Side-chain substitutions in a minibinder against a bacterial class II aldolase/adducin family protein

Target sequence: MSKSSQLPDAGREVERRLQLGRSYPSPQPPVFGSVEEERAHRKHKLAAAFRIFGKLGYDEGVMGHISARDPGEPETFWINPFGVSFNLITADDLMRVDLEGNVVEGEGYPHPGGIPLHSVILSLRPDIVSAAHTHSLYGRTWTTNGRSLPPASAESAVFFEKHGVYDSHAHGEGDKLVDALSGNRALLMKNHGLLTVGQSVDEAAYLFVSLEKICQSQIAAESIGSTQTMEPEQARRISNWFQPYHGWLNFQPLYQTILKEQPDLLDAYPSARSVS

Starting binder, 67 residues: MKKFDFNLKEDEVDWDFPDDMTDDEIYDKVIKLAIWAFKQGGKSKNFLELMKSDNPKVRDLAILSIM

The site combines a target helix bearing I115, P116 and V120, nearby loops bearing E100, Y109 and P112, and a histidine cluster that includes H65, H133 and H135. The binder's first helix lies along the target helix and loops, while its C-terminal residue reaches the histidines. All structures and binding outcomes here come from computation, not experiment. Each candidate is compared with the reference, the best design so far, which is initially the starting binder.

The first candidate carries F38R and K43M. Binder F38, in the first helix, rests on target P116 and V120, and loop residue K43 lies against target E173. Predicted binding is stronger, and this design becomes the reference. R38 keeps both contacts, probably through its aliphatic stem, while M43 moves to target H169 and A170 and forms a backbone hydrogen bond with the latter. Binder G41 also bonds to the backbone of target G174. A better seated loop may explain the gain, though neither substitution is tested alone.

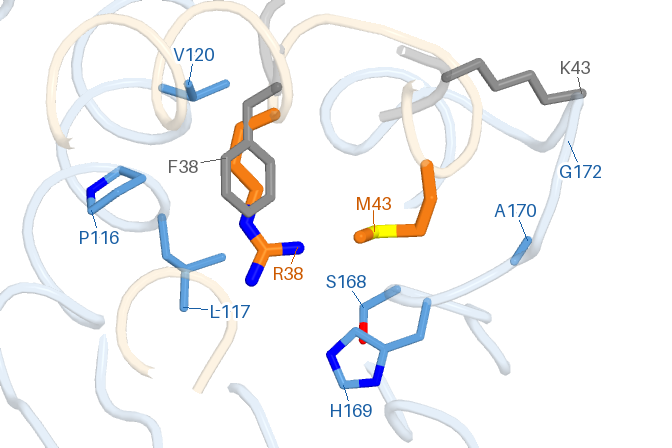
F38R and K43M near target P116, V120, H169 and A170, with old side chains gray, new ones orange and target residues blue. In every panel, a dashed line is a polar contact in that particular model; the text counts only contacts that most of the models share.

Next come K32Q and I66L. Binder K32 hydrogen-bonds to target N102 and the backbone of E100, and I66, in the third helix, contacts target H169. The candidate is predicted to bind more weakly. Q32 only grazes target E100, L66 only grazes H192, and the backbone bonds from binder G41 and M43 disappear. Shorter, neutral glutamine may be a poor replacement for lysine beside an acidic loop.

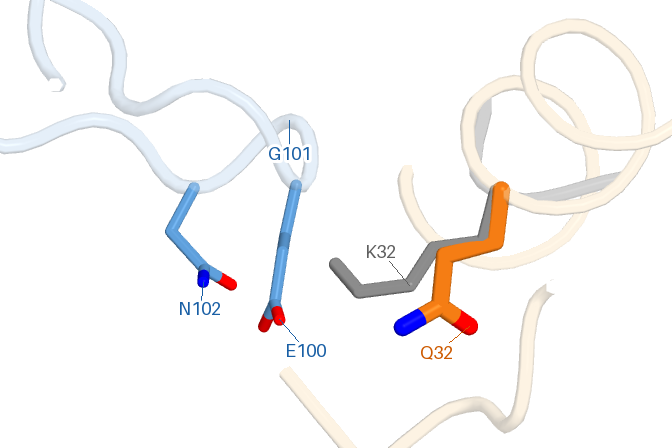
K32Q beside target E100, G101 and N102.

G42M and S65A alter two small binder residues: G42 skims the target loop around G172, and S65 skims target P112, G113 and P116. This pair is less likely to bind, by the model. M42 reaches target S168 and A65 makes little contact, but binder M43 loses its backbone bond to target A170. The binder's loop may need the flexibility of glycine at 42.

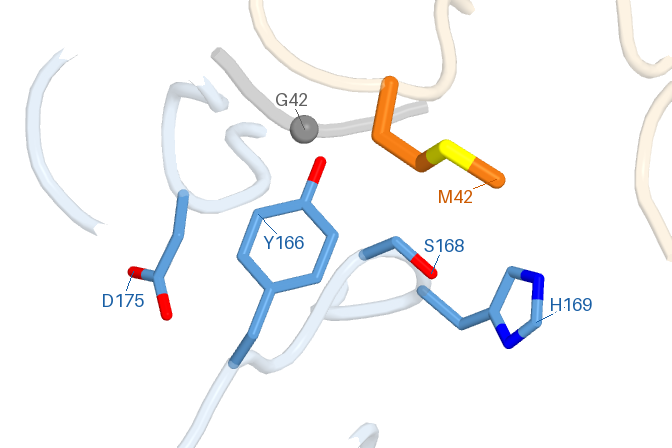
G42M near target Y166, S168 and H169, with the old binder laid onto the new pose.

In the candidate with D28E and G41A, the residues replaced are an aspartate that brushes target N102 and the glycine bonded to target G174. Predicted binding is essentially unchanged, so the reference stays. E28 has no lasting contact and A41 loses the backbone bond, which suggests that this bond is dispensable.

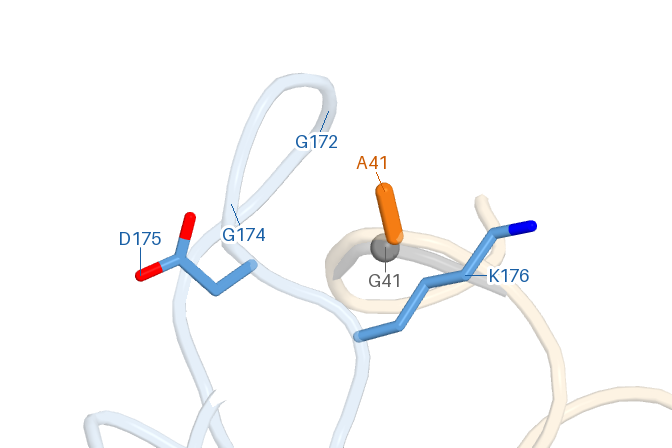
G41A beside target G172, G174, D175 and K176.

I31V and M67Q are tried together. Binder I31 sits against target P112 and I115; terminal M67 contacts target M63 and H135, and its backbone hydrogen-bonds to H65, H133 and H135. The result is expected to be a stronger binder and becomes the reference. V31 and Q67 preserve these contacts, and the backbone of Q67 adds a bond to target H192. Binder Y27 and L64 gain contacts with target P112 and M63, respectively. Glutamine may suit the polar histidine cluster, and the smaller valine may let its neighbors settle closer.

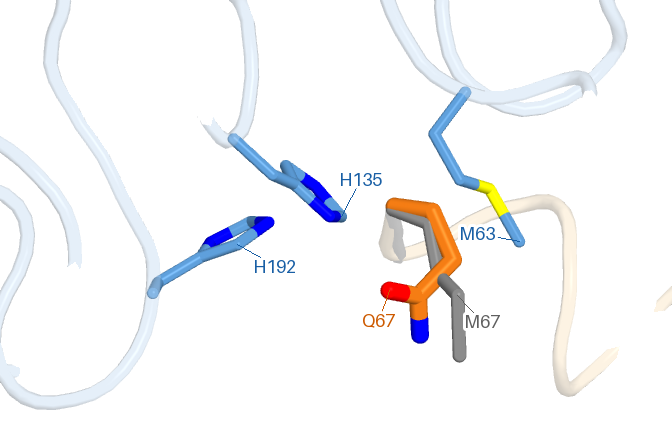
M67Q among target M63, H135 and H192.

The following candidate combines K39R, where lysine leans on target V120, with Q67M, which restores methionine at the histidine cluster. Predicted binding is weaker. R39 trades the V120 contact for a hydrogen bond to the backbone of target L99, and M67 lacks the bond to target H192. Either loss could be responsible.

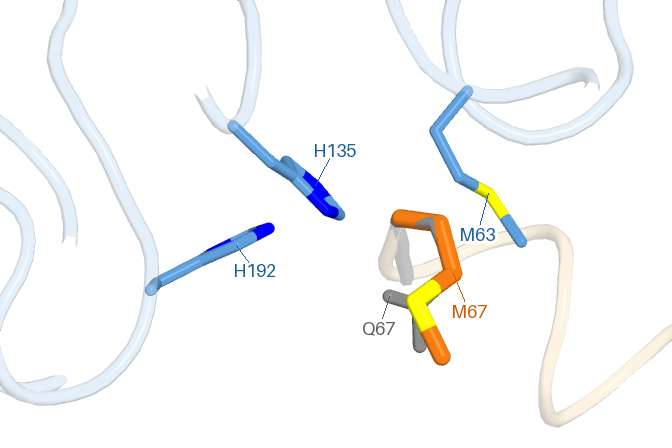
Q67M among target M63, H135 and H192.

N46K and D60N change residues in the binder's second and third helices that have no persistent contact with the target. The model finds this candidate about as likely to bind as the reference. The new side chains also stay clear of the target, which probably explains why the added positive charge matters little.

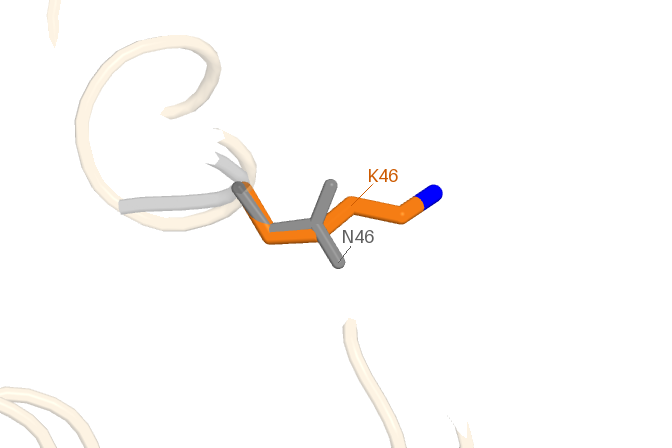
N46K, with no target residue close enough to be drawn.

A34N and I35V fall side by side in the first helix, where both original residues touch target P116 and I35 also touches E100. The design is predicted to bind much more weakly. Both replacements still meet P116, but V35 no longer reaches E100, and binder K39 leaves target V120. Asparagine brings a polar amide against a nonpolar ring, and both new residues favor helices less than the old ones, so packing and helix stability may suffer together.

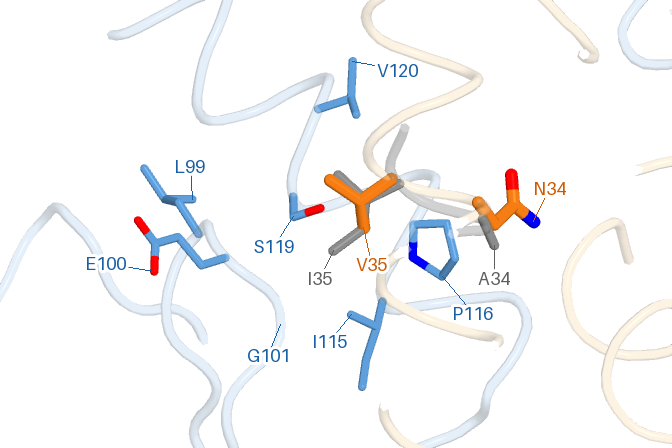
I35V and A34N near target E100, I115, P116 and V120.

Another candidate pairs K3R, at a loop lysine that just reaches target E100, with A34R, at the alanine facing target P116. It is expected to be a weaker binder. R3 remains peripheral and R34 still meets P116, but binder Y27, I35 and K39 lose contacts with target P110, E100 and V120, respectively. As with asparagine, a larger, more polar residue at 34 may disturb the fit of the helix.

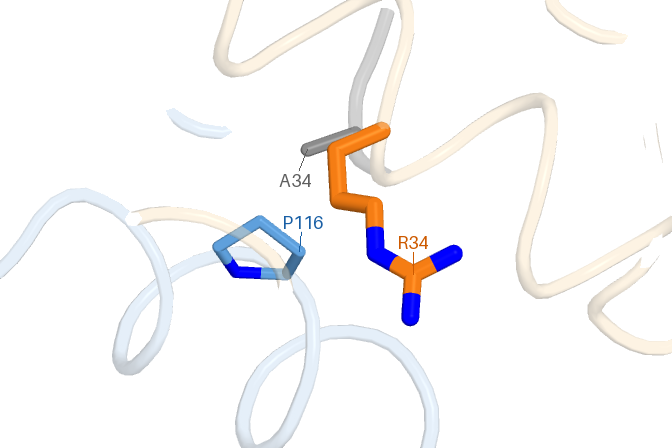
A34R against target P116.

M43H and S65W introduce two aromatic rings. In the current reference, binder M43 contacts target H169 and shares a backbone bond with S168, while S65 lies lightly against target P112, G113 and P116. The model makes this design far less likely to bind. H43 keeps both partners and W65 presses on target P116, but binder R38 loses P116 and Q67 loses its packing against target H135. The bulky indole plausibly displaces established contacts, although H43 may share the cost.

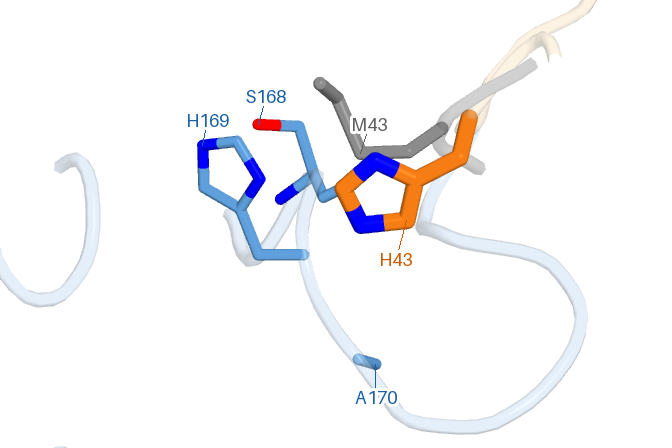
M43H beside target S168, H169 and A170.

M43F and I66R replace the methionine beside target S168 and H169 and an isoleucine that now only grazes target H192. Predicted binding stays about level, and the reference is retained. F43 forms a backbone bond with target A170, and R66 lies against and hydrogen-bonds to target H169. Meanwhile, binder Q67 loses its bonds to target H135 and H192, so gains and losses may cancel.

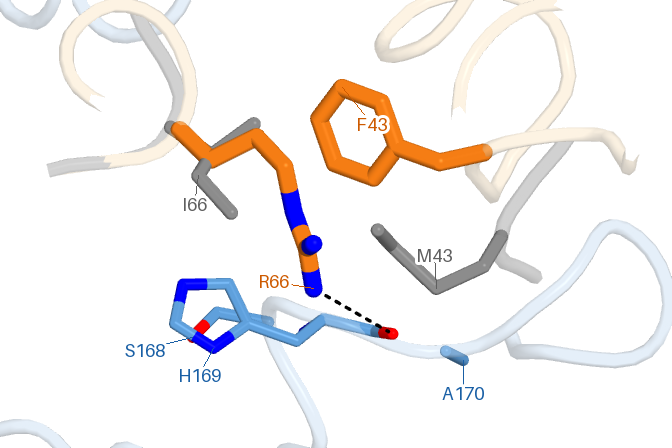
M43F and I66R near target S168, H169 and A170.

With R38V and S65N, the changes fall on the arginine over target P116 and V120 and the serine near target P112. The pair gives weaker predicted binding. V38 keeps both contacts, and N65 hydrogen-bonds to the backbone of P112. However, binder L64 loses P112, Y27 loses target P110, and Q67 loses its bond to target H65. The new bond may come at the expense of the surrounding fit.

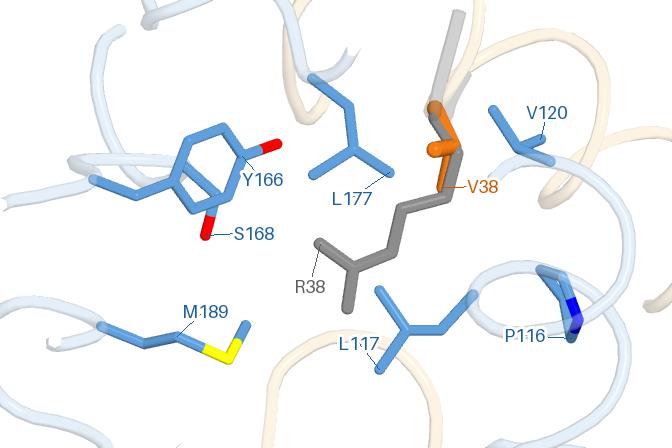
R38V near target P116, L117, V120 and Y166.

S65T and Q67E modify the same serine and the terminal glutamine among the target histidines. By the model, the candidate is less likely to bind. T65 contacts target P112, and E67 bonds to target H135 and H192 through its side chain instead of its backbone, while binder K39 loses target V120. An extra carboxylate at the chain end or a branched residue at 65 could be unfavorable, but the contacts do not settle which.

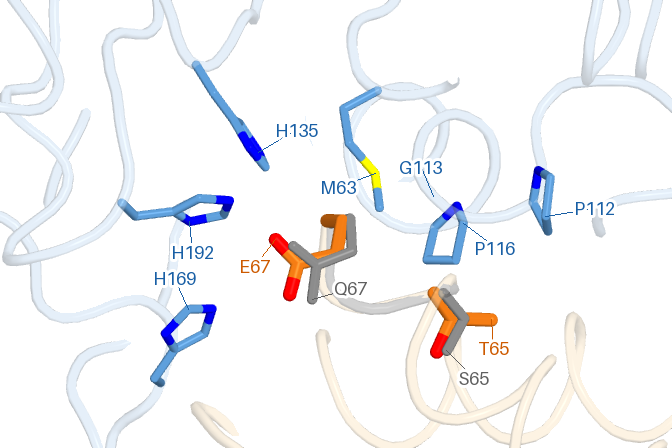
Q67E and S65T near target M63, P112, H135 and H192.

F6Y and I35V both involve binder residues lying against target E100, with I35 also contacting P116. This design is predicted to bind more weakly. Y6 adds a hydrogen bond to the backbone of E100, and V35 exchanges E100 for target I115. Binder K39 leaves target V120, as in the earlier I35V candidate. The repeated pattern suggests that valine is too short for this position.

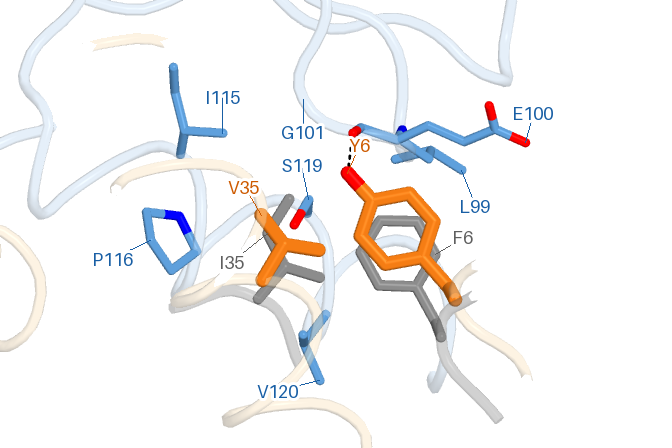
I35V and F6Y near target E100, I115, P116 and V120.

D23P, at a first-helix aspartate that brushes target Y109, is combined with Q67M at the histidine cluster. A weaker binder is expected. P23 makes no sustained contact, and M67 keeps the bond to target H192 but loses that to H65. Binder Y27 and L64 also lose target P110 and M63, respectively. Both returns to methionine fare worse, which points to a preference for glutamine that the H192 bond alone cannot explain, though each has a second substitution.

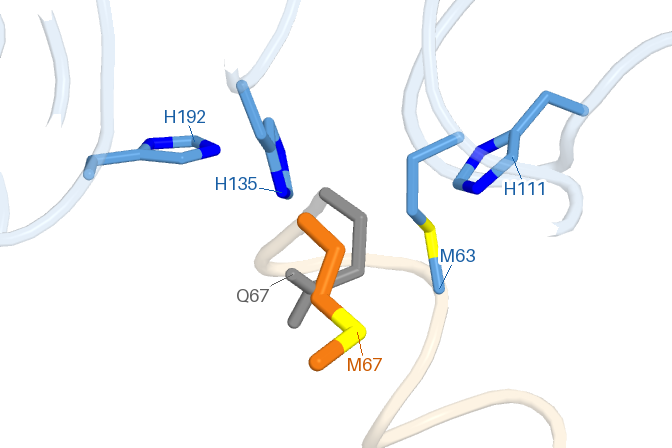
Q67M near target M63, H111, H135 and H192.

K3L and I66V replace binder residues in glancing contact with target E100 and H192, respectively. The candidate is predicted to bind about as tightly as the reference and is not carried forward. L3 has no regular partner and V66 still only skims H192, consistent with both positions lying at the margin of the interface.

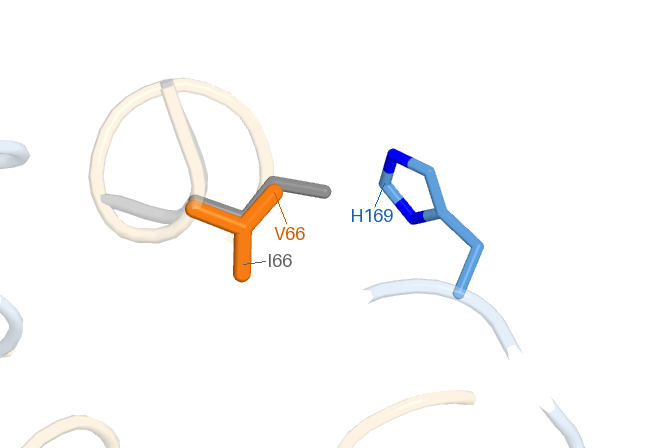
I66V beside target H169.

I35F and S65D change the isoleucine between target E100 and P116 and the serine near target P112 and G113. Predicted binding is far weaker. The model cannot place this binder reliably, so no new contacts can be assigned. Phenylalanine might crowd the helix interface, and aspartate might place a charge against prolines and backbone carbonyls, but both explanations are conjecture.

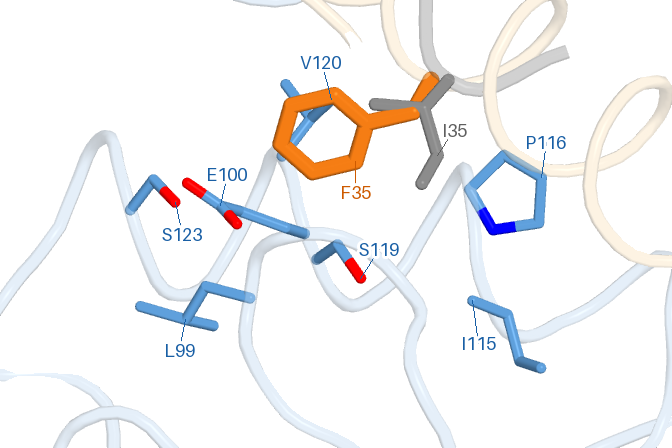
I35F near target E100, I115, P116 and V120.

The best design overall carries F38R, K43M, I31V and M67Q. It is predicted to bind much more tightly than the starting binder, and its interface is modelled with confidence.

Final binder: MKKFDFNLKEDEVDWDFPDDMTDDEIYDKVVKLAIWARKQGGMSKNFLELMKSDNPKVRDLAILSIQ

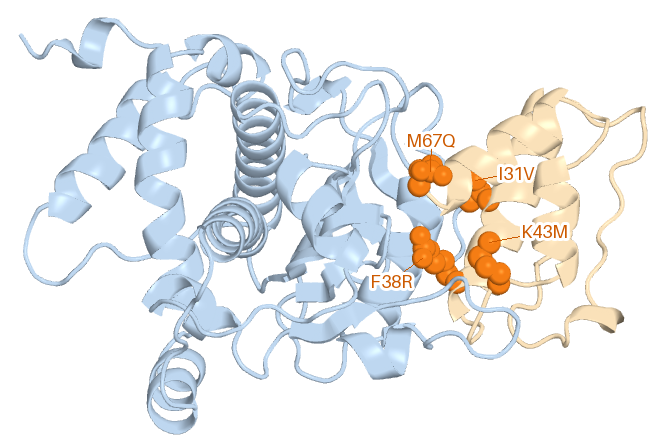
The whole final complex, with the target pale blue, the binder pale orange and side chains that differ from the start as orange spheres.

The predictions favor a closely fitted, largely nonpolar face against target Y109 to V120. Binder Y27, V31, L61 and L64 surround target P112, a small alanine at 34 faces P116, and isoleucine at 35 spans E100 and P116. The long stems of binder R38 and K39 cover target V120. At the edge, binder D24 hydrogen-bonds to target Y109, K32 bonds to N102, and F6 rests on E100. They also favor glycine at binder 42, a nonpolar residue at 43 whose backbone can pair with the target loop, serine at 65, and a neutral, polar glutamine at 67 with its backbone bonded to the target histidines.

Because every candidate changes two residues, these individual preferences remain inferences. Binder positions 3, 28, 41, 46 and 60 appear tolerant, as does 66 for valine or arginine. The predictions argue against enlarging 34, shortening or enlarging 35, replacing S65, and adding hydrogen bonds at the expense of existing packing.